Side-chain variation in a minibinder against a bacterial thiamine-binding protein domain

The surface covered by the binder was formed by one side of a helix, the strands beside it and the neighbouring loops, and it combined nonpolar side chains with a few charged groups and exposed stretches of backbone. It belonged to a bacterial thiamine-binding protein domain-containing protein, of which the sequence used may represent a single domain.

Target sequence: MSVLMEFAVFPTDKGESVSAYVARVLRVVRQSGHPHQLTAMGTIVETETMAEATELLNRAYAVLAEDCNRVYATAKFDVRAGPMGRLEAKVKSVEEKVRGA

The binder was a helical miniprotein of 92 residues, with the starting sequence: SNDEEREELRRIVEEIRRLAERIIEESDDELYRAIAQAALDLVEEYGGDLDKIETFRALAELLEEILRSSGDEEDREEIALEFQHLHVKAAN

A model of the two together, with the target as the first chain:
């Protein structure tokens, strides 16, 4: 099974400067061991199961919930039967189109 | 006053355009180029909104950071997340 999650999690009670909070979320994503890619618009993660994706989302939220009173969160999922590896293939396809092919 | 704030916003928007165009011209980094293009799109759509002046100040500072960046993967990802946050604030 392949689950692509595109998500964003940010505090909304801290003004424009959120670098310390962003670092916490990024650490969660990096330590998860799941394939990931940041884009201008969100963080894409590929997991084998929906449970793994929602666990990661919850952990990303949890590191903000400790000292943030309001959190903005979005998540979109594309779940498909079949093997992992979609994220690498999707990235290559987008890069080819951006380069003007 | 509103006149002073509008002039300040105009200067910030012009600086964002200058920085973003420089990134697009000079950077080989696909992520940074995508961020710079998205920044141009933001000021095109929301650059007249006085309520967003602080968001646009922060955006200009982020674009300056990209130009100073060494290209470390950790720095790239932090910059992208910071941009995603500013994009949401500017568009909402």

All structures and binding effects described here were predicted by computation, and none was measured in an experiment. In the starting complex, the binder's fourth helix supplied most of the contacts, running from target R30 at one end to target E16 and Y72 at the other, with smaller contributions from the second and third helices. Each mutant was built on and compared with the reference, meaning the best design up to that point. Residues of the target are identified as such, and all others belong to the binder.

H85Y, in the fourth helix, was predicted to be helpful and became the reference. The tyrosine kept the histidine's contacts with target F10, E16 and V18 and added a hydrogen bond to the backbone of target G15. Nearby, L81 gained contact with target F10 and V25, while Q84 ceased to rest against target A40, and K89 against target E16. The benefit could have come from the new bond or from a better fit of the larger ring on a nonpolar surface.

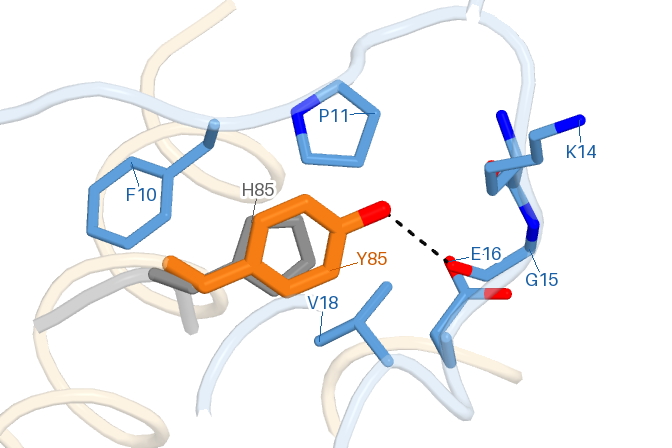
H85Y is shown with the old side chain in gray, the new one in orange and target residues, including F10, G15, E16 and V18, in blue. Dashes in these pictures mark polar contacts in a single prediction; the text counts only contacts that most of the models share.

The neighbouring mutation Q84Y was predicted to be very harmful. The glutamine had lain against target F10, M41 and G42 and formed hydrogen bonds to the backbone of target T39 and G42, whereas the mutant could not be placed reliably on the target. A bulky ring probably could neither fit this site nor replace an amide, which both donates and accepts hydrogen bonds.

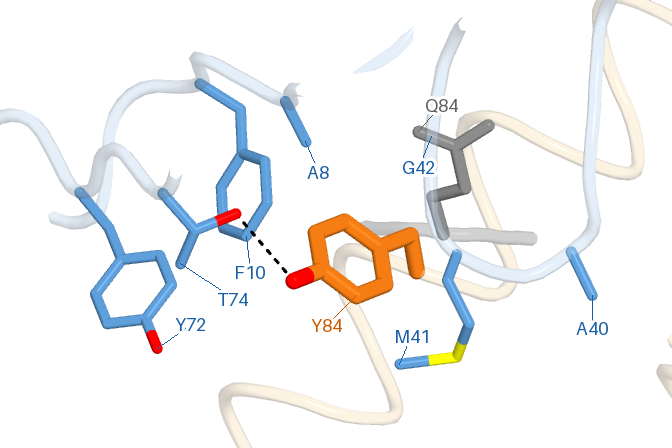
Q84Y is shown among target F10, A40, M41, G42 and Y72.

E30V+Y85F came out about level in the prediction, leaving the reference unchanged. In the second helix, V30 reached target V98, where the glutamate had made no lasting contact. F85 retained the packing against target F10, E16 and V18 but lacked the hydroxyl for bonding to target G15. That bond therefore seemed dispensable, unless the valine compensated for its loss.

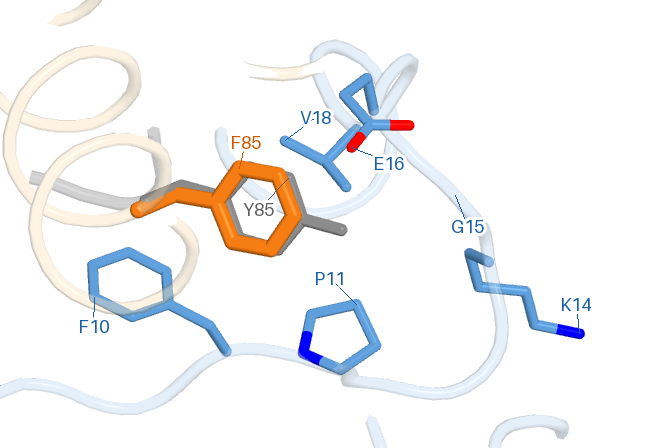
Y85F is shown beside target F10, G15, E16 and V18.

With L81I, the design was predicted to bind far more weakly. The leucine had occupied a hydrophobic patch made of target F10, V22, V25, L26 and L38, and no dependable arrangement was obtained for its replacement. Isoleucine is the same size but branches closer to the backbone, so the problem was probably one of shape.

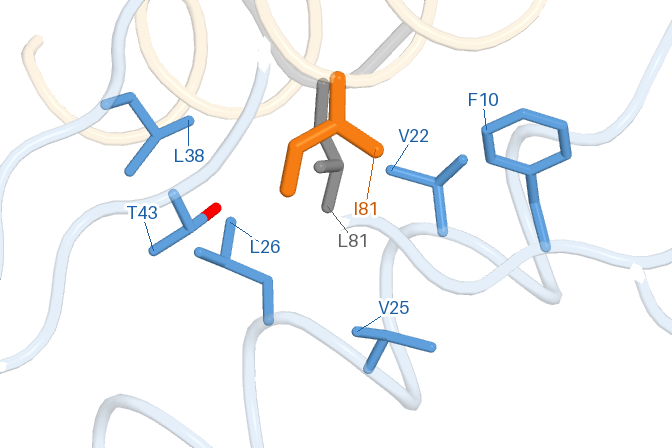
L81I is shown against target F10, V22, V25, L26 and L38.

F83Y+V88M came out ahead in the prediction, and both mutations were carried forward. These fourth-helix positions kept their partners, target A40 for residue 83 and target F10 and Y72 for residue 88. The longer, flexible methionine may have fitted the aromatic rings more closely, but the contacts did not explain the gain, and neither mutation could be credited alone.

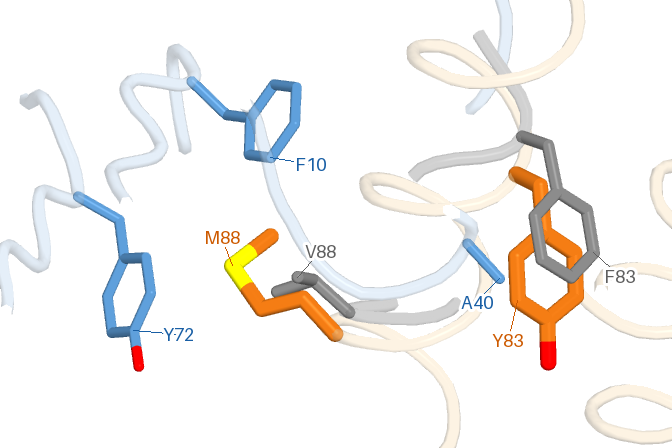
F83Y and V88M are shown with target F10, A40 and Y72.

E77T, earlier in the same helix, was predicted to be harmful. The glutamate had formed a salt bridge with target R30 and a hydrogen bond with target H36 while lying across target L26 and L38. Threonine kept only the contact with target L38, presumably because it is short and uncharged. T55 and A58 also lost their contacts with target E16, and E74 its backbone hydrogen bond with target R30.

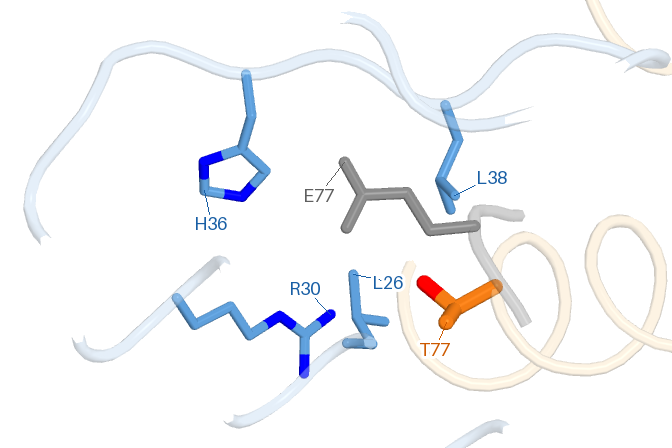
E77T is shown next to target L26, R30, H36 and L38.

The double mutant Q84I+H87V fell far behind in the prediction. Its position on the target was uncertain, whereas in the reference Q84 had bonded to the backbone of target T39 and G42, and H87 had rested on target M41. Loss of the amide was a plausible cause, as with Q84Y, although the effect of the valine could not be separated.

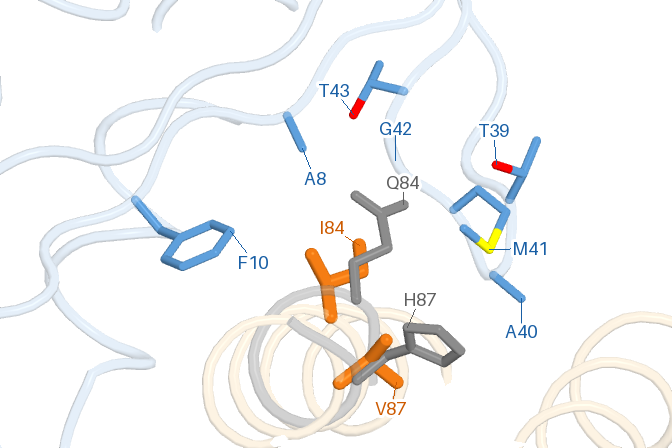
Q84I and H87V are shown with target F10, T39, M41 and G42.

A34I, in the second helix, was predicted to weaken binding greatly. Alanine and isoleucine both merely grazed target A40, so the contacts offered no explanation. The larger side chain may have disturbed the packing of the binder's own helices.

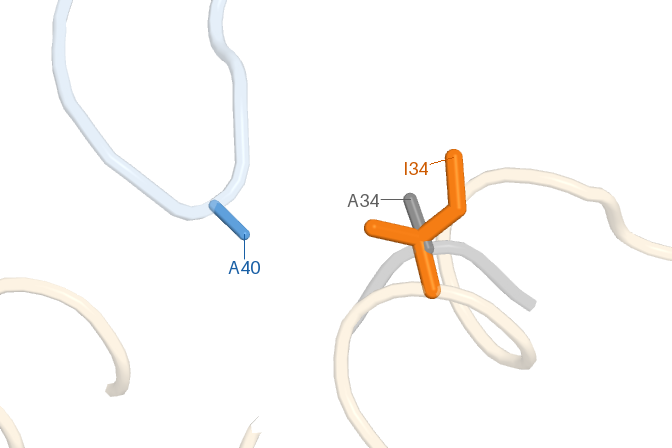
A34I is shown near target A40.

For E54N+A80Y, the prediction was much weaker binding, with no well-defined complex. E54, in the third helix, had only brushed target E16, while A80 had sat directly against target L38. A tyrosine in space suited to a methyl group seemed the likelier cause, but neither mutation was examined alone.

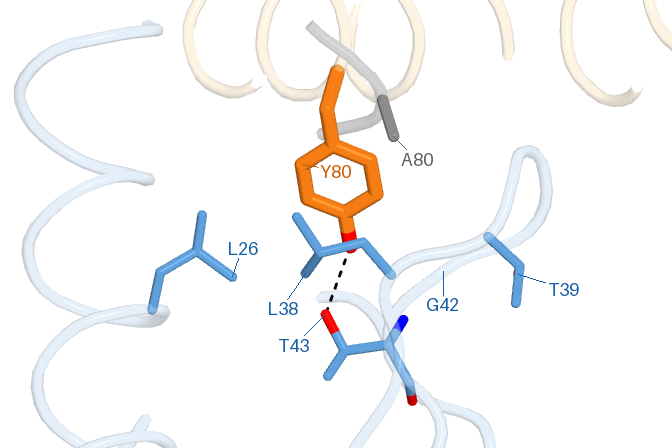
A80Y is shown with target L26, L38, T39, G42 and T43.

Y83L came out behind in the prediction. Leucine still touched target A40, as tyrosine had, but I35 lost its contact with that residue, and both the packing of A58 and the salt bridge of K89 with target E16 disappeared. An aromatic ring at position 83 may have helped to hold the surrounding helices in place.

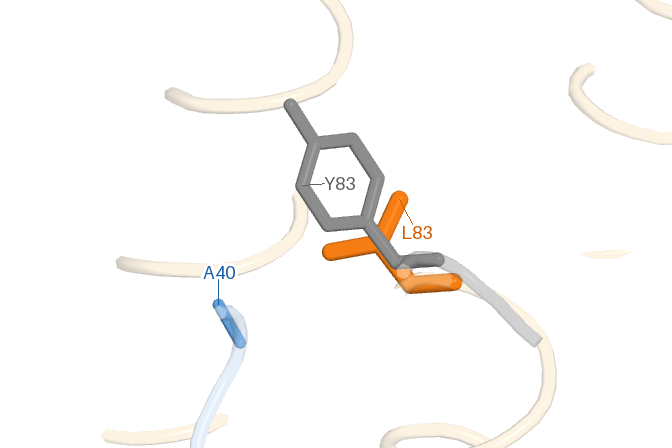
Y83L is shown beside target A40.

R17E+Y85H was predicted to bind more weakly than the reference. Position 17, in the first helix, had no persistent target contact with either side chain. The restored histidine still met target F10 and V18 but lost the contact with target E16 and the bond to target G15. This agreed with the earlier preference for tyrosine over histidine, although the charge reversal might also have contributed.

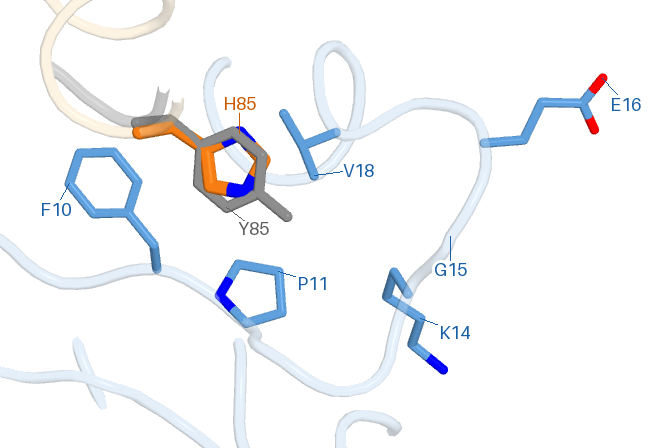
Y85H is shown among target F10, G15, E16 and V18.

The mutation E77L was predicted to be strongly harmful and left the binder's placement unresolved. Leucine might suit target L26 and L38, but it cannot reproduce the glutamate's salt bridge to target R30 or hydrogen bond to target H36. Together with E77T, this suggested that the polar interactions mattered at this position.

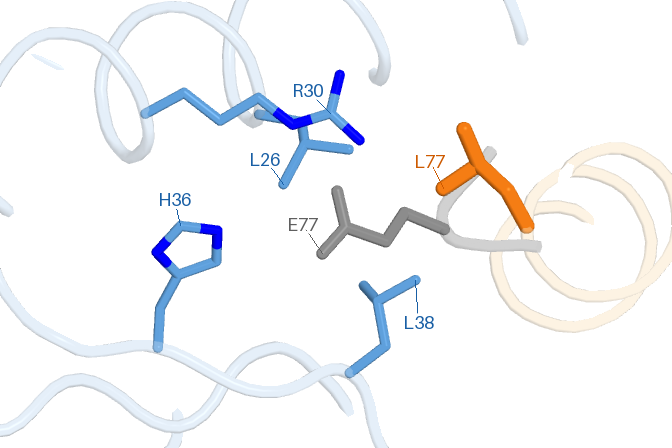
E77L is shown with target L26, R30, H36 and L38.

I35G+Q84S ranked far below the reference in the prediction, and no trustworthy binding geometry emerged. Glycine removed the side chain that had covered target A40, and it also tends to destabilize helices. Serine, though polar, was probably too short to reach the backbone of target T39 and G42 as glutamine had. Either change could have accounted for the result.

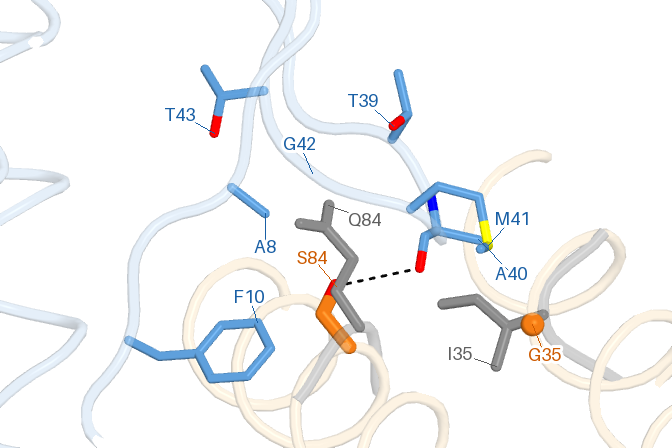
I35G and Q84S are shown with target F10, T39, A40, M41 and G42.

The single mutant I35W was predicted to bind much more weakly. The isoleucine had reached from the second helix to target A40, but with tryptophan the complex was too uncertain for contacts to be assigned. The space between this helix and the target loop was probably too small for an indole ring.

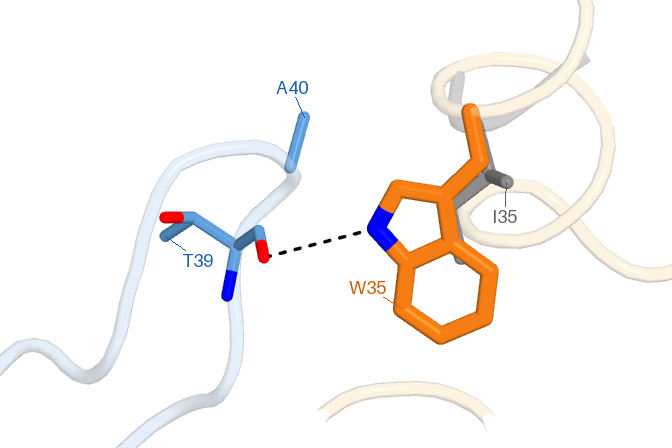
I35W is shown beside target T39 and A40.

E82K, in the fourth helix, was predicted to tighten binding and was added to the reference. The glutamate had made only glancing contact with target S19, whereas the lysine lay against target V22, and Y85 meanwhile lost its contact with target E16. The long aliphatic stem of lysine may have supplied useful packing, although an effect of the reversed charge was also possible.

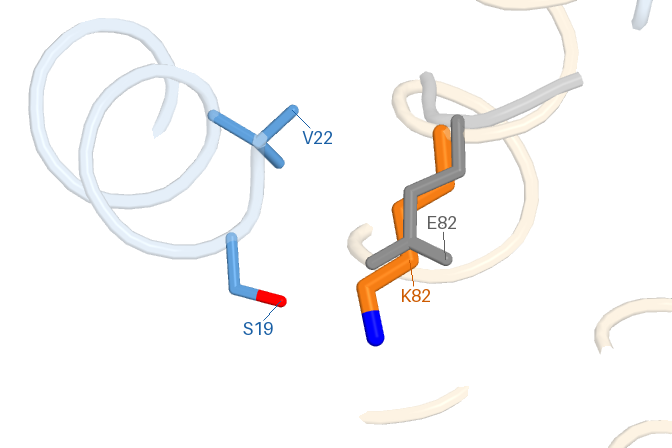
E82K is shown with target S19 and V22.

One helical turn away, E78R was predicted to be very harmful. The glutamate had lightly touched target V22 and L26, and the arginine found no stable partner on the target. The contacts of T55 and A58 with target E16 were lost, as was the backbone hydrogen bond of E74 with target R30. A large charged group seemed poorly suited to this nonpolar face of the target helix.

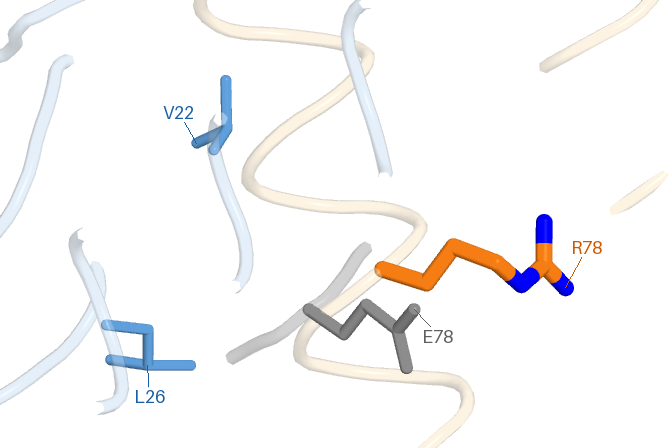
E78R is shown near target V22 and L26.

E26R+Y85W was predicted to be harmless but offered no clear gain, and it was not retained. Binder position 26, in the first helix, made no consistent target contact before or after. Tryptophan covered target F10, P11 and V18 as tyrosine did, without the hydrogen bonds that tyrosine made to the backbone of target K14 and G15 in this reference. Packing again appeared to matter more than those bonds.

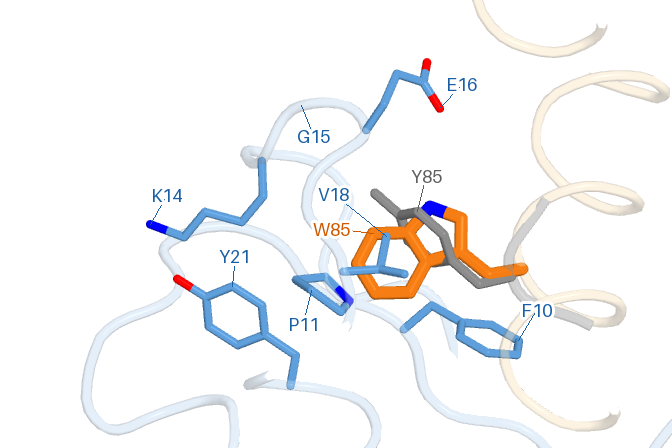
Y85W is shown among target F10, P11, K14, G15 and V18.

The pair E78L+L81M was predicted to bind more tightly and became the reference. L78 settled against target V22, A23 and L26, a surface the glutamate had scarcely reached, while M81 kept the leucine's contacts with target F10, V22, V25, L26 and L38. Added hydrophobic coverage was a reasonable explanation, though the share of each mutation was unknown. The same contacts of T55, A58 and E74 were lost as with E77T and E78R, suggesting that those losses alone had not caused the earlier declines.

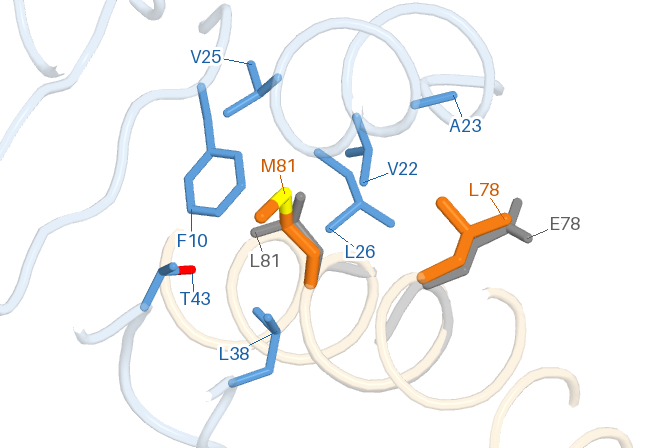
E78L and L81M are shown against target F10, V22, A23, V25, L26 and L38.

Y85L made little difference to predicted binding, and the tyrosine was kept. Both side chains lay against target F10 and V18. In this background, a sizeable hydrophobic group therefore appeared sufficient at position 85, even without an aromatic ring.

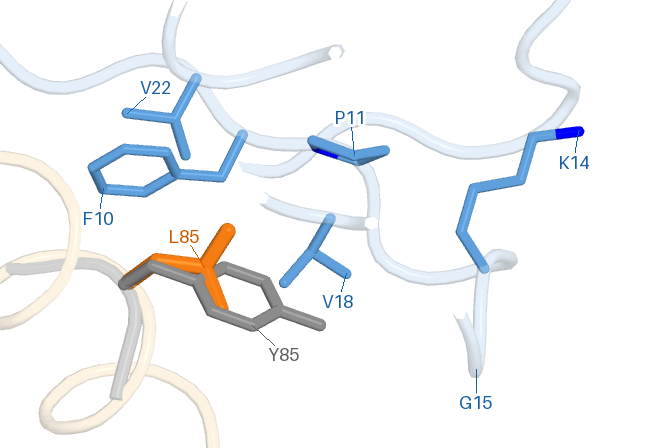
Y85L is shown with target F10, P11, V18 and V22.

The best design overall carried E78L+L81M+E82K+F83Y+H85Y+V88M. It came out far ahead of the starting design in the prediction, and its interface was modelled with confidence.

Final sequence: SNDEEREELRRIVEEIRRLAERIIEESDDELYRAIAQAALDLVEEYGGDLDKIETFRALAELLEEILRSSGDEEDRELIAMKYQYLHMKAAN

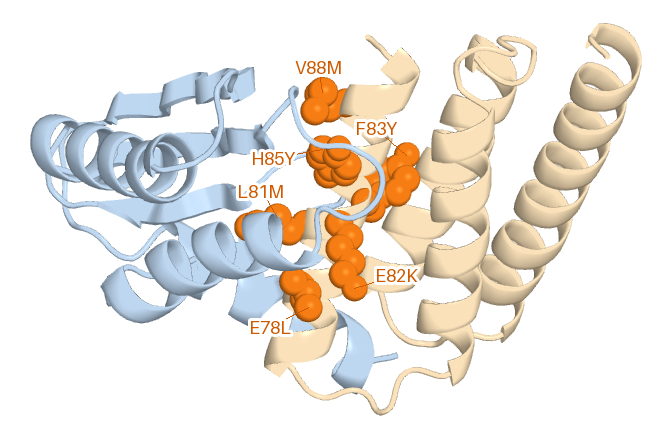
The whole final complex is shown with the target in pale blue, the binder in pale orange and the side chains that differ from the start as orange spheres.

Taken together, the predictions favored a binder helix that laid hydrophobic side chains over target F10, V18, V22, L26 and L38. Leucine or methionine suited the central position 81, and leucine at 78 was favored in combination with M81. At position 85, tyrosine did better than histidine, while leucine and, in double mutants, phenylalanine and tryptophan did about as well as tyrosine. Lysine was preferred to glutamate at 82, and Y83 with M88 was favored as a pair, with tyrosine also preferred to leucine at 83.

The predictions also favored keeping two polar anchors: E77, directed at target R30 and H36, and Q84, bonded to the backbone of target T39 and G42. Every mutant that replaced either fell behind. They argued against isoleucine at 81, arginine at 78, and added bulk close to the target's L38 to A40 segment, where A34, I35 and, on less direct evidence, A80 were best left as they were.